Engineer: This site mixes aromatic rings, lysines and polar loops, so a binder must cover greasy surface while satisfying charges and hydrogen bonds. The target is a YdhG-like domain-containing protein from Flavobacterium sp. Sd200.

Target: MKTANQYIASFPENVQQMLQQLREAILQTAPNATEGISYAMPAYKLNGKPLVYFAGYKSHIGFYATPTGHEAFAPELAQYKQGKGSVQFPVNEPLPLDLIKRIVLFRVKENEANTSKSKKAKEEHIFDELSAPAQRALAEHNIVGVTQLSTFTEKEILSMHGIGKSSIPKIMALLNSHGLKFKG

Starting nanobody: QVQLQESGGGLVQAGGSLRLSCAASGSNFDLLFSGWYRQAPGKEREFVATIIMDRDTKYADSVKGRFTISRDNAKNTVYLQMNSLKPEDTAVYYCAVEAIDPGRFTGSEDYWGQGTQVTVSS

Co-folded model of the target and the binder:
């Protein structure tokens, strides 16, 4: 199956209706997510990273929202058969659509926070090629990224304790590699 | 970051068996989904098998009853046992995983191996 539509169409009609309800709950809650097929099931990505999945089975629907998503709602999921990062909804019972939407929303917020942390972590590693004294000097001035670094003049950077003249070409090269330069 | 290394491919006669391994390495991660895909010359990549978290498995119709996917969590290794091999199984086999790194970020990511060649002679 190459699309969620093709995937869903392969099930009995009653299961198709349930899978469409689940799909709609996901898309309403995460309208910016992209829909596709991964691991032979409908898969949703946000900011280029996995968000949630679902799959149809003979007697249940599987919903997969990562271990953190399932742990956050553990009391409300306790009535269902579960695994690490998985829950089974019986096909002979209505889907808990409000609970599903809250789990999806939790995953959206987690995904957005992780995107911000990933950008920040990349920025924190950006200075690894500088000497240890230079790295400490930038940290002491709360400089954690190249964009922030570009708001300083060369003279201001050179005035920092731990920044020697030999650091300036390296810092300039780092700025230039990101399309930036010292302030004015 | 998670790196995947496939092994166990090679040349085998029709009716034979091979076991593919996909070893995941990296600092402090959990595997969530694991799967095998394959691509024959001139064809699109196709799904072969997946194992989902608590041993929920799915197989392509063309391999059901012949292939078995499994996972050793202690070794972070995913296996594909391929029995009763046919010439039509000739392809590059790719391992894919979704993994989470709780020590660095709370999100999950998809990772792919470089592939291992399986050739089944008639």
């Amino acid at each position: 199956m190459k699309t969620a539509n093709q995937y869903i169409a392969s099930f009995p009609e009653n299961v198709q209706q349930m899978l469409q309800q689940l799909r709609e709950a996901i898309l309403q809650t995460a309208p910016n997510a992209t829909e596709g097929i991964s691991y032979a099931m409908p898969a949703y990505k946000l900011n280029g990273k996995p968000l949630v999945y679902f799959a149809g089975y003979k007697s249940h629907i599987g919903f997969y929202a990562t271990p953190t998503g399932h742990e956050a709602f553990a009391p409300e999921l306790a009535q269902y058969k579960q695994g690490k990062g998985s829950v089974q909804f019986p096909v002979n019972e209505p889907l808990p659509l409000d609970l599903i939407k809250r789990i999806v929303l939790f995953r959206v917020k987690e995904n957005e926070a992780n995107t911000s942390k990933s950008k920040k972590a990349k920025e924190e590693h950006i200075f690894d090629e500088l000497s240890a004294p230079a790295q400490r000097a930038l940290a002491e001035h709360n400089i954690v990224g190249v964009t922030q670094l570009s708001t300083f003049t060369e003279k201001e950077i050179l005035s920092m304790h731990g920044i020697g003249k030999s650091s300036i070409p390296k810092i300039m090269a780092l700025l230039n590699s990101h399309g930036l330069k010292f302030k004015g | 970051q998670v790196q995947l290394q496939e092994s166990g491919g090679g040349l085998v006669q029709a009716g034979g068996s091979l076991r593919l391994s996909c070893a995941a390495s990296g600092s402090n991660f959990d595997l969530l989904f694991s799967g095998w895909y394959r691509q024959a010359p001139g064809k699109e990549r196709e799904f072969v098998a997946t194992i989902i978290m608590d041993r929920d498995t799915k197989y392509a119709d063309s391999v059901k009853g012949r292939f078995t996917i499994s996972r050793d969590n202690a070794k972070n290794t995913v296996y594909l046992q391929m029995n009763s091999l046919k010439p039509e199984d000739t392809a590059v086999y790719y391992c894919a995983v979704e993994a989470i790194d709780p020590g660095r970020f709370t999100g999950s990511e998809d990772y792919w191996g470089q592939g291992t060649q399986v050739t089944v002679s008639s």

Analyst: Every structure and binding outcome here is computed, not measured. Substitutions are in the nanobody, numbered sequentially along its chain, and each trial is compared with the incumbent, the best design so far.

Engineer: Is binding worse or better with D54E+E98G?

Analyst: Far worse, by prediction. In CDR3, E98 lies against target Y39, P50 and Y53, hydrogen-bonding to Y53. Glycine keeps only the backbone bond to Y39, and the binder shifts. That loss is the likelier cause, since position 54 makes little contact either way.

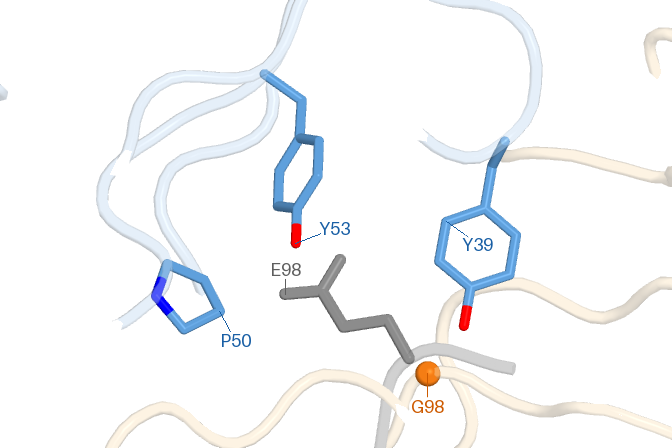
E98G near target Y39, P50 and Y53, with the old side chain gray, the new orange and target residues blue. Only one of the repeated predictions is pictured each time, with dashes for its possible hydrogen bonds; only those that persist from model to model count as bonds in the text.

Engineer: Any binding penalty from D54Y+R104L?

Analyst: Yes, a predicted penalty. Y54 in CDR2 only grazes target K84, and CDR3 position 104 has no stable contact before or after. The contacts don't explain this result.

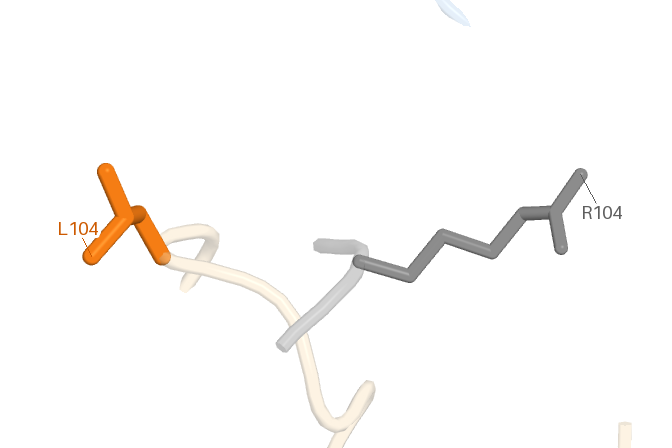
R104L, with the old binder overlaid on the new pose and no target residue close enough to draw.

Engineer: Which way does binding move with G35K+E109K?

Analyst: Sharply downward in the prediction, with no reliable complex. Lysine may crowd target Y39 beside CDR1 position 35, while the charge reversal at 109 would turn a salt bridge with target K49 into repulsion.

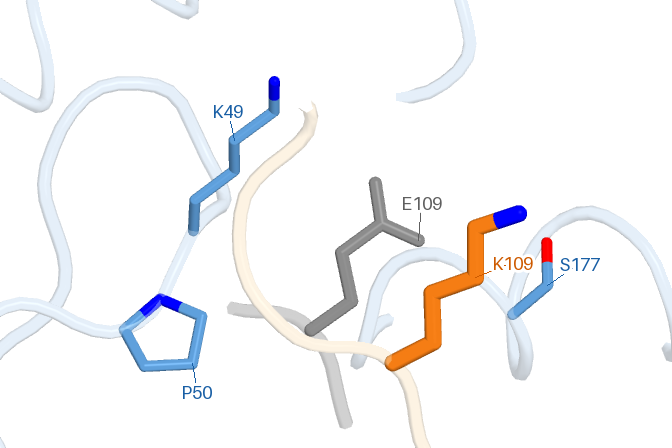
E109K near target K49, P50 and S177.

Engineer: Does I52E+D54N enhance affinity over the incumbent?

Analyst: No, predicted affinity is greatly diminished, and the binder's placement becomes uncertain. I52 in CDR2 rests on target M41 and Y64, plausibly a poor place to bury a charge, though D54N may contribute.

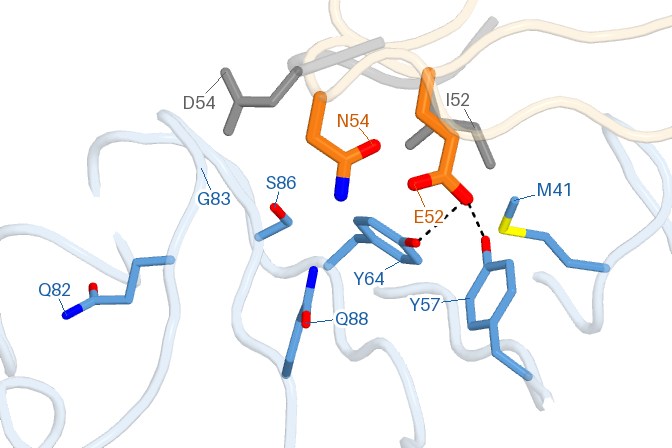
I52E+D54N near target M41, Y57 and Y64.

Engineer: Evaluate V97F+S108W: better binder, worse or equivalent?

Analyst: A worse binder, as modelled. W108 in CDR3 gains packing against target P50, Y53 and T66, but the hydrogen bonds from binder V97's backbone and D110 to target Y39 disappear. Added bulk may disturb the loop's fit.

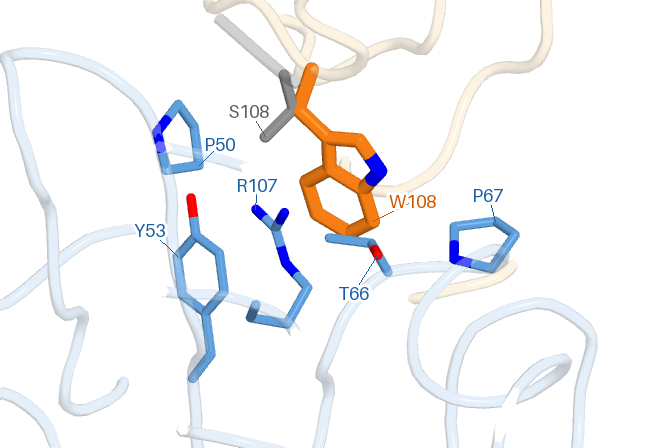
S108W near target P50, Y53 and T66.

Engineer: Consider G35V+G107Y. Does it raise, lower or preserve binding?

Analyst: It lowers predicted binding. Both glycines make only glancing contact; V35 now meets target Y39, and Y107 in CDR3 reaches target K49 and E140 to N142. The binder shifts, however, and its Y37 loses a hydrogen bond to the target Y39 backbone.

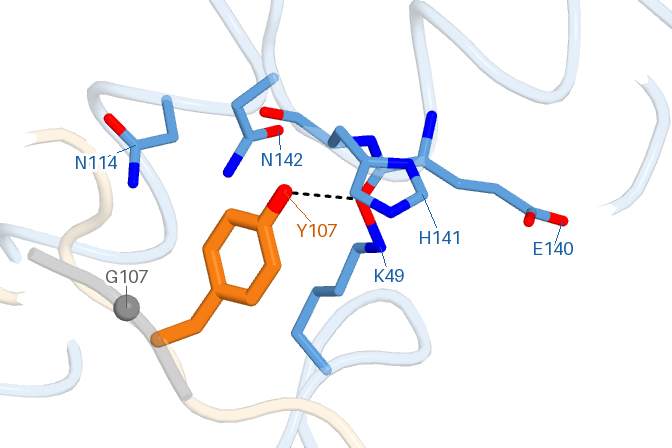
G107Y near target K49, E140, H141 and N142, with the old binder overlaid on the new pose.

Engineer: Is D30R+F33Y worse or better?

Analyst: Far worse in the model, which finds no dependable arrangement. In CDR1, D30R removes a salt bridge to target K84, while F33Y adds a hydroxyl among target Y39, M41, Y53 and Y64. Either could be responsible.

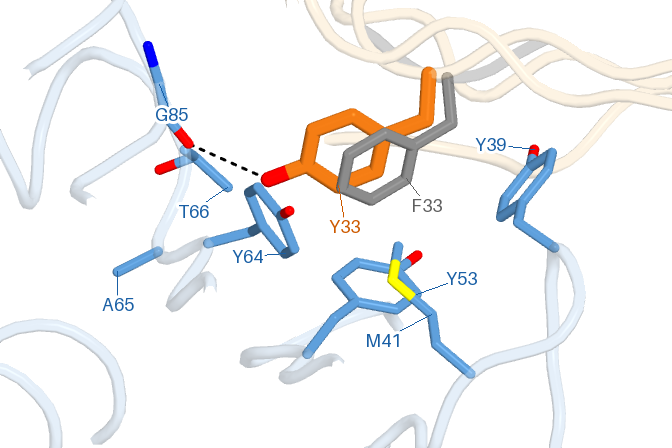
F33Y near target Y39, M41, Y53 and Y64.

Engineer: Any penalty from F33I+G107N?

Analyst: None; it's a large predicted bonus, and this becomes the incumbent. I33 keeps target Y39 and Y53 but releases M41 and Y64, while binder Y37 and F47 settle against target Y39. N107 hydrogen-bonds to target N114, T115 and the N111 backbone, so its amide seems suited to that polar helix. The substitutions' shares can't be separated.

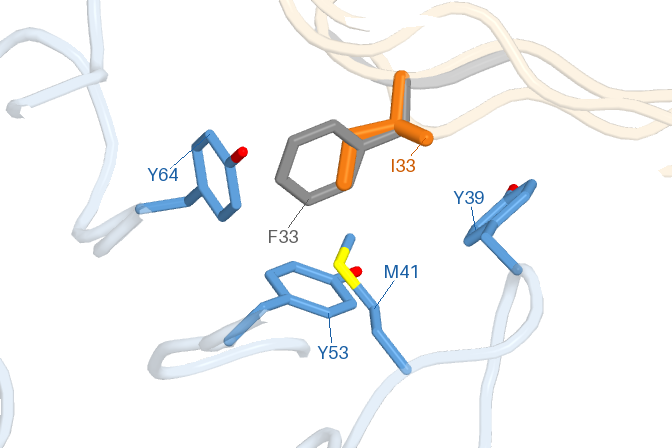
F33I near target Y39, M41, Y53 and Y64.

Engineer: Which direction does binding take with I33F+N107Y?

Analyst: Steeply downward, by prediction. F33 regains target M41 and Y64, but binder Y37 and F47 no longer pack against target Y39. Y107 touches target K49 and N114 without asparagine's hydrogen bonds. More aromatic surface apparently cannot compensate.

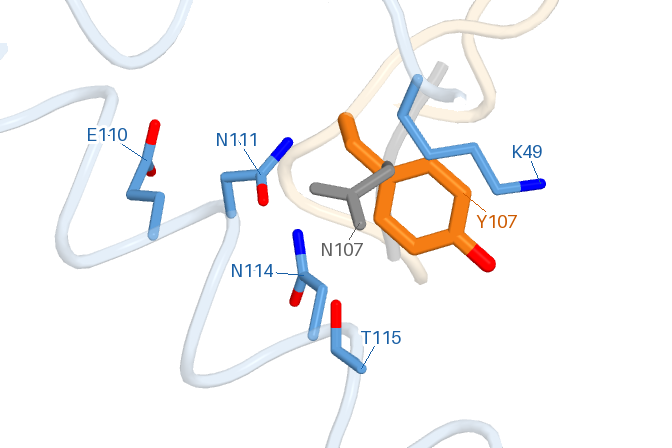
N107Y near target K49, N111, N114 and T115.

Engineer: Does M53D+K58I enhance affinity?

Analyst: Yes, predicted affinity is enhanced, and both substitutions join the incumbent. In CDR2, M53 leans on target Y64 and G85; aspartate instead hydrogen-bonds along the target backbone from K84 to S86. I58 replaces a loosely placed lysine with nonpolar contact to target M41 and Y57. Either or both may help.

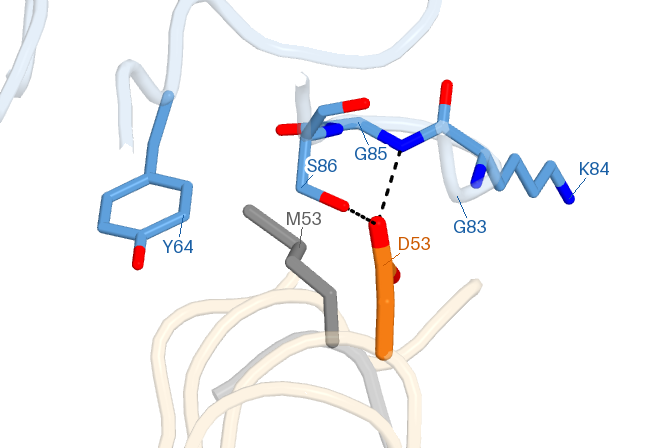
M53D near target Y64 and G83 to S86.

Engineer: Evaluate F105A+N107R against that incumbent.

Analyst: A worse binder, in the prediction. A105 in CDR3 gives up phenylalanine's contact with target K117. R107 loses the hydrogen bonds to the helix and brings positive charge near target K49, which probably repels it.

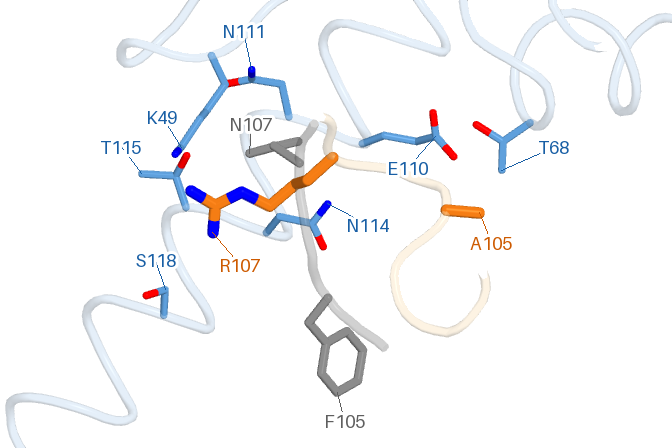
F105A+N107R near target K49, T68, N111, N114 and T115.

Engineer: Consider D53F+N107G. What happens to binding?

Analyst: The model lowers it. F53 rests on target K84 without aspartate's hydrogen bonds, and G107 merely brushes target N114. Polar contacts vanish at both sites, so neither takes the blame alone.

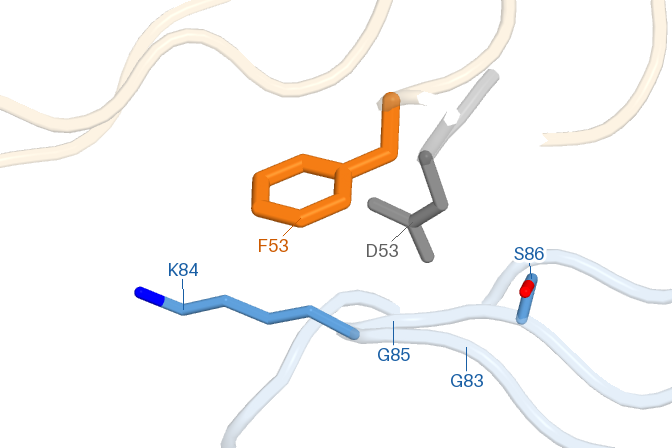
D53F near target G83 to S86.

Engineer: Is binding worse or better with D53V+F105L?

Analyst: Neither; predicted binding is about unchanged, and the incumbent stays. V53 also loses aspartate's bonds, but binder D54 picks up one to target S86. L105 trades target K117 for a backbone bond to N114. These gains may compensate, and D53 appears replaceable.

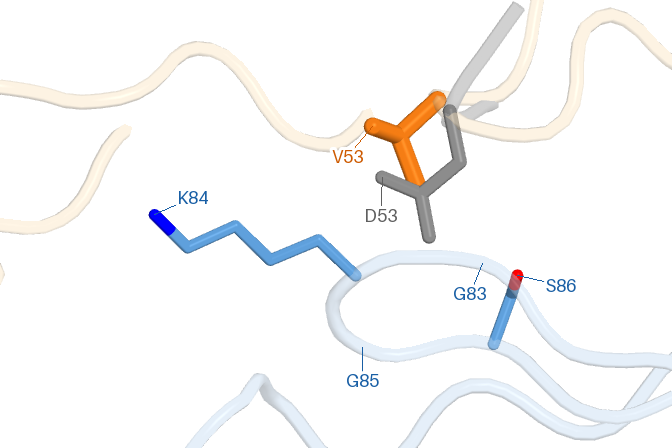
D53V near target G83 to S86.

Engineer: Any penalty from S34G+D56F?

Analyst: Yes, a computed penalty. D56 in CDR2 hydrogen-bonds to target H60, Y64 and Q88, whereas phenylalanine only lies against S86 and Q88. That looks more costly than losing S34's faint contact with target Y39, though glycine might also loosen CDR1.

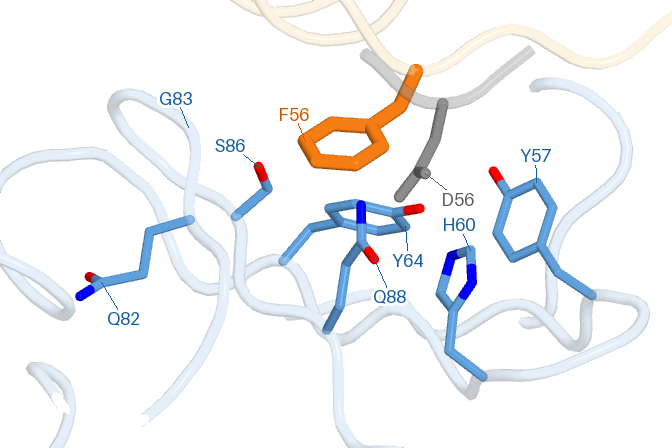
D56F near target H60, Y64, S86 and Q88.

Engineer: Which way does binding go with D56E+D110F?

Analyst: Far downward, as modelled. E56 keeps aspartate's partners, so suspicion falls on F110 in CDR3. It touches target Y39 but forfeits D110's hydrogen bond there and its salt bridge to target K45. Binder V97's backbone bond to that tyrosine also goes.

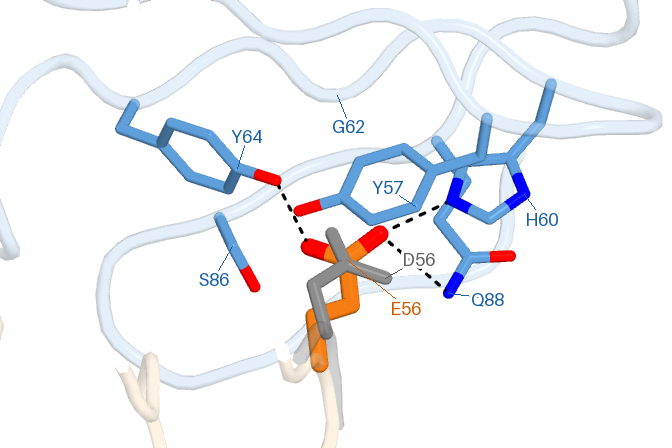
D56E near target Y57, H60, Y64 and Q88.

Engineer: Does G35P+N107I enhance affinity?

Analyst: No, predicted affinity is diminished. P35 meets target Y39, but binder Y37 loses its hydrogen bond to that residue's backbone, as it does in the V35 trial. I107 has no lasting contact where asparagine grips the helix. Both could matter.

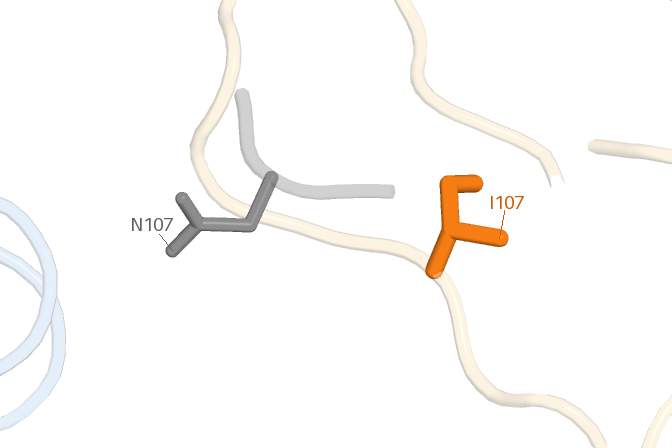
N107I, with the old binder overlaid on the new pose and no target residue close enough to draw.

Engineer: Evaluate L32V+G35A: better, worse or equivalent?

Analyst: About equivalent, by prediction, so the incumbent stays. V32 in CDR1 keeps leucine's contact with target P67. A35 fits against target Y39 with binder Y37's hydrogen bond intact, suggesting room for a methyl group.

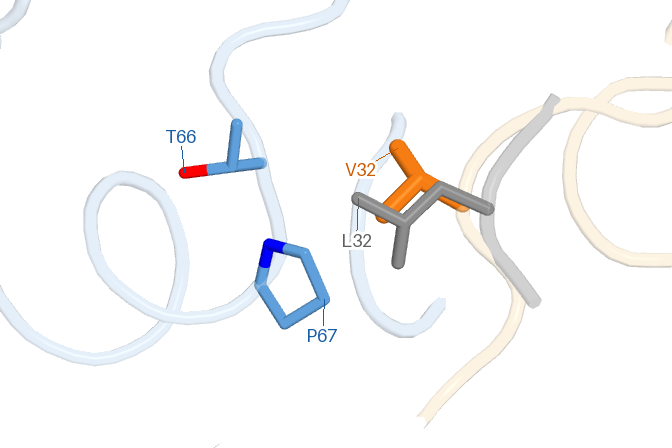
L32V near target T66 and P67.

Engineer: Which design is best overall?

Analyst: The one carrying F33I+M53D+K58I+G107N, predicted to bind far better than the start.

Final nanobody: QVQLQESGGGLVQAGGSLRLSCAASGSNFDLLISGWYRQAPGKEREFVATIIDDRDTIYADSVKGRFTISRDNAKNTVYLQMNSLKPEDTAVYYCAVEAIDPGRFTNSEDYWGQGTQVTVSS

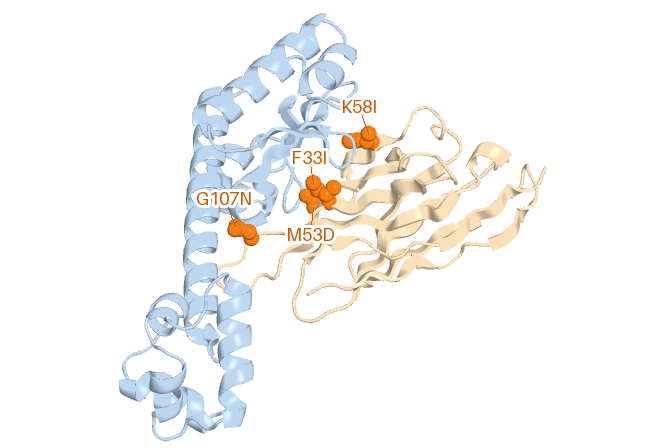
The final complex, with the target pale blue, the binder pale orange and side chains differing from the start as orange spheres.

Engineer: What does this target want from a binder?

Analyst: The predictions favor a close fit around target Y39, with packing from binder I33, Y37, F47 and T50, hydrogen bonds from Y37, T50, V97, E98 and D110, and glycine or alanine at 35. They favor nonpolar side chains at 52 and 58 over target M41, and acids at 30, 109 and 110 facing target K84, K49 and K45.

On the polar surfaces, they favor asparagine at binder 107 against the target helix and an acid at 56 beside target H60, Y64 and Q88. Aspartate suits 53, though valine can be tolerated. Since substitutions come in pairs, these individual preferences remain inferences. The predictions argue against positive charge near the target's lysines, a buried charge at 52, stripping the side chain from 98, and bulk that displaces hydrogen bonds around target Y39.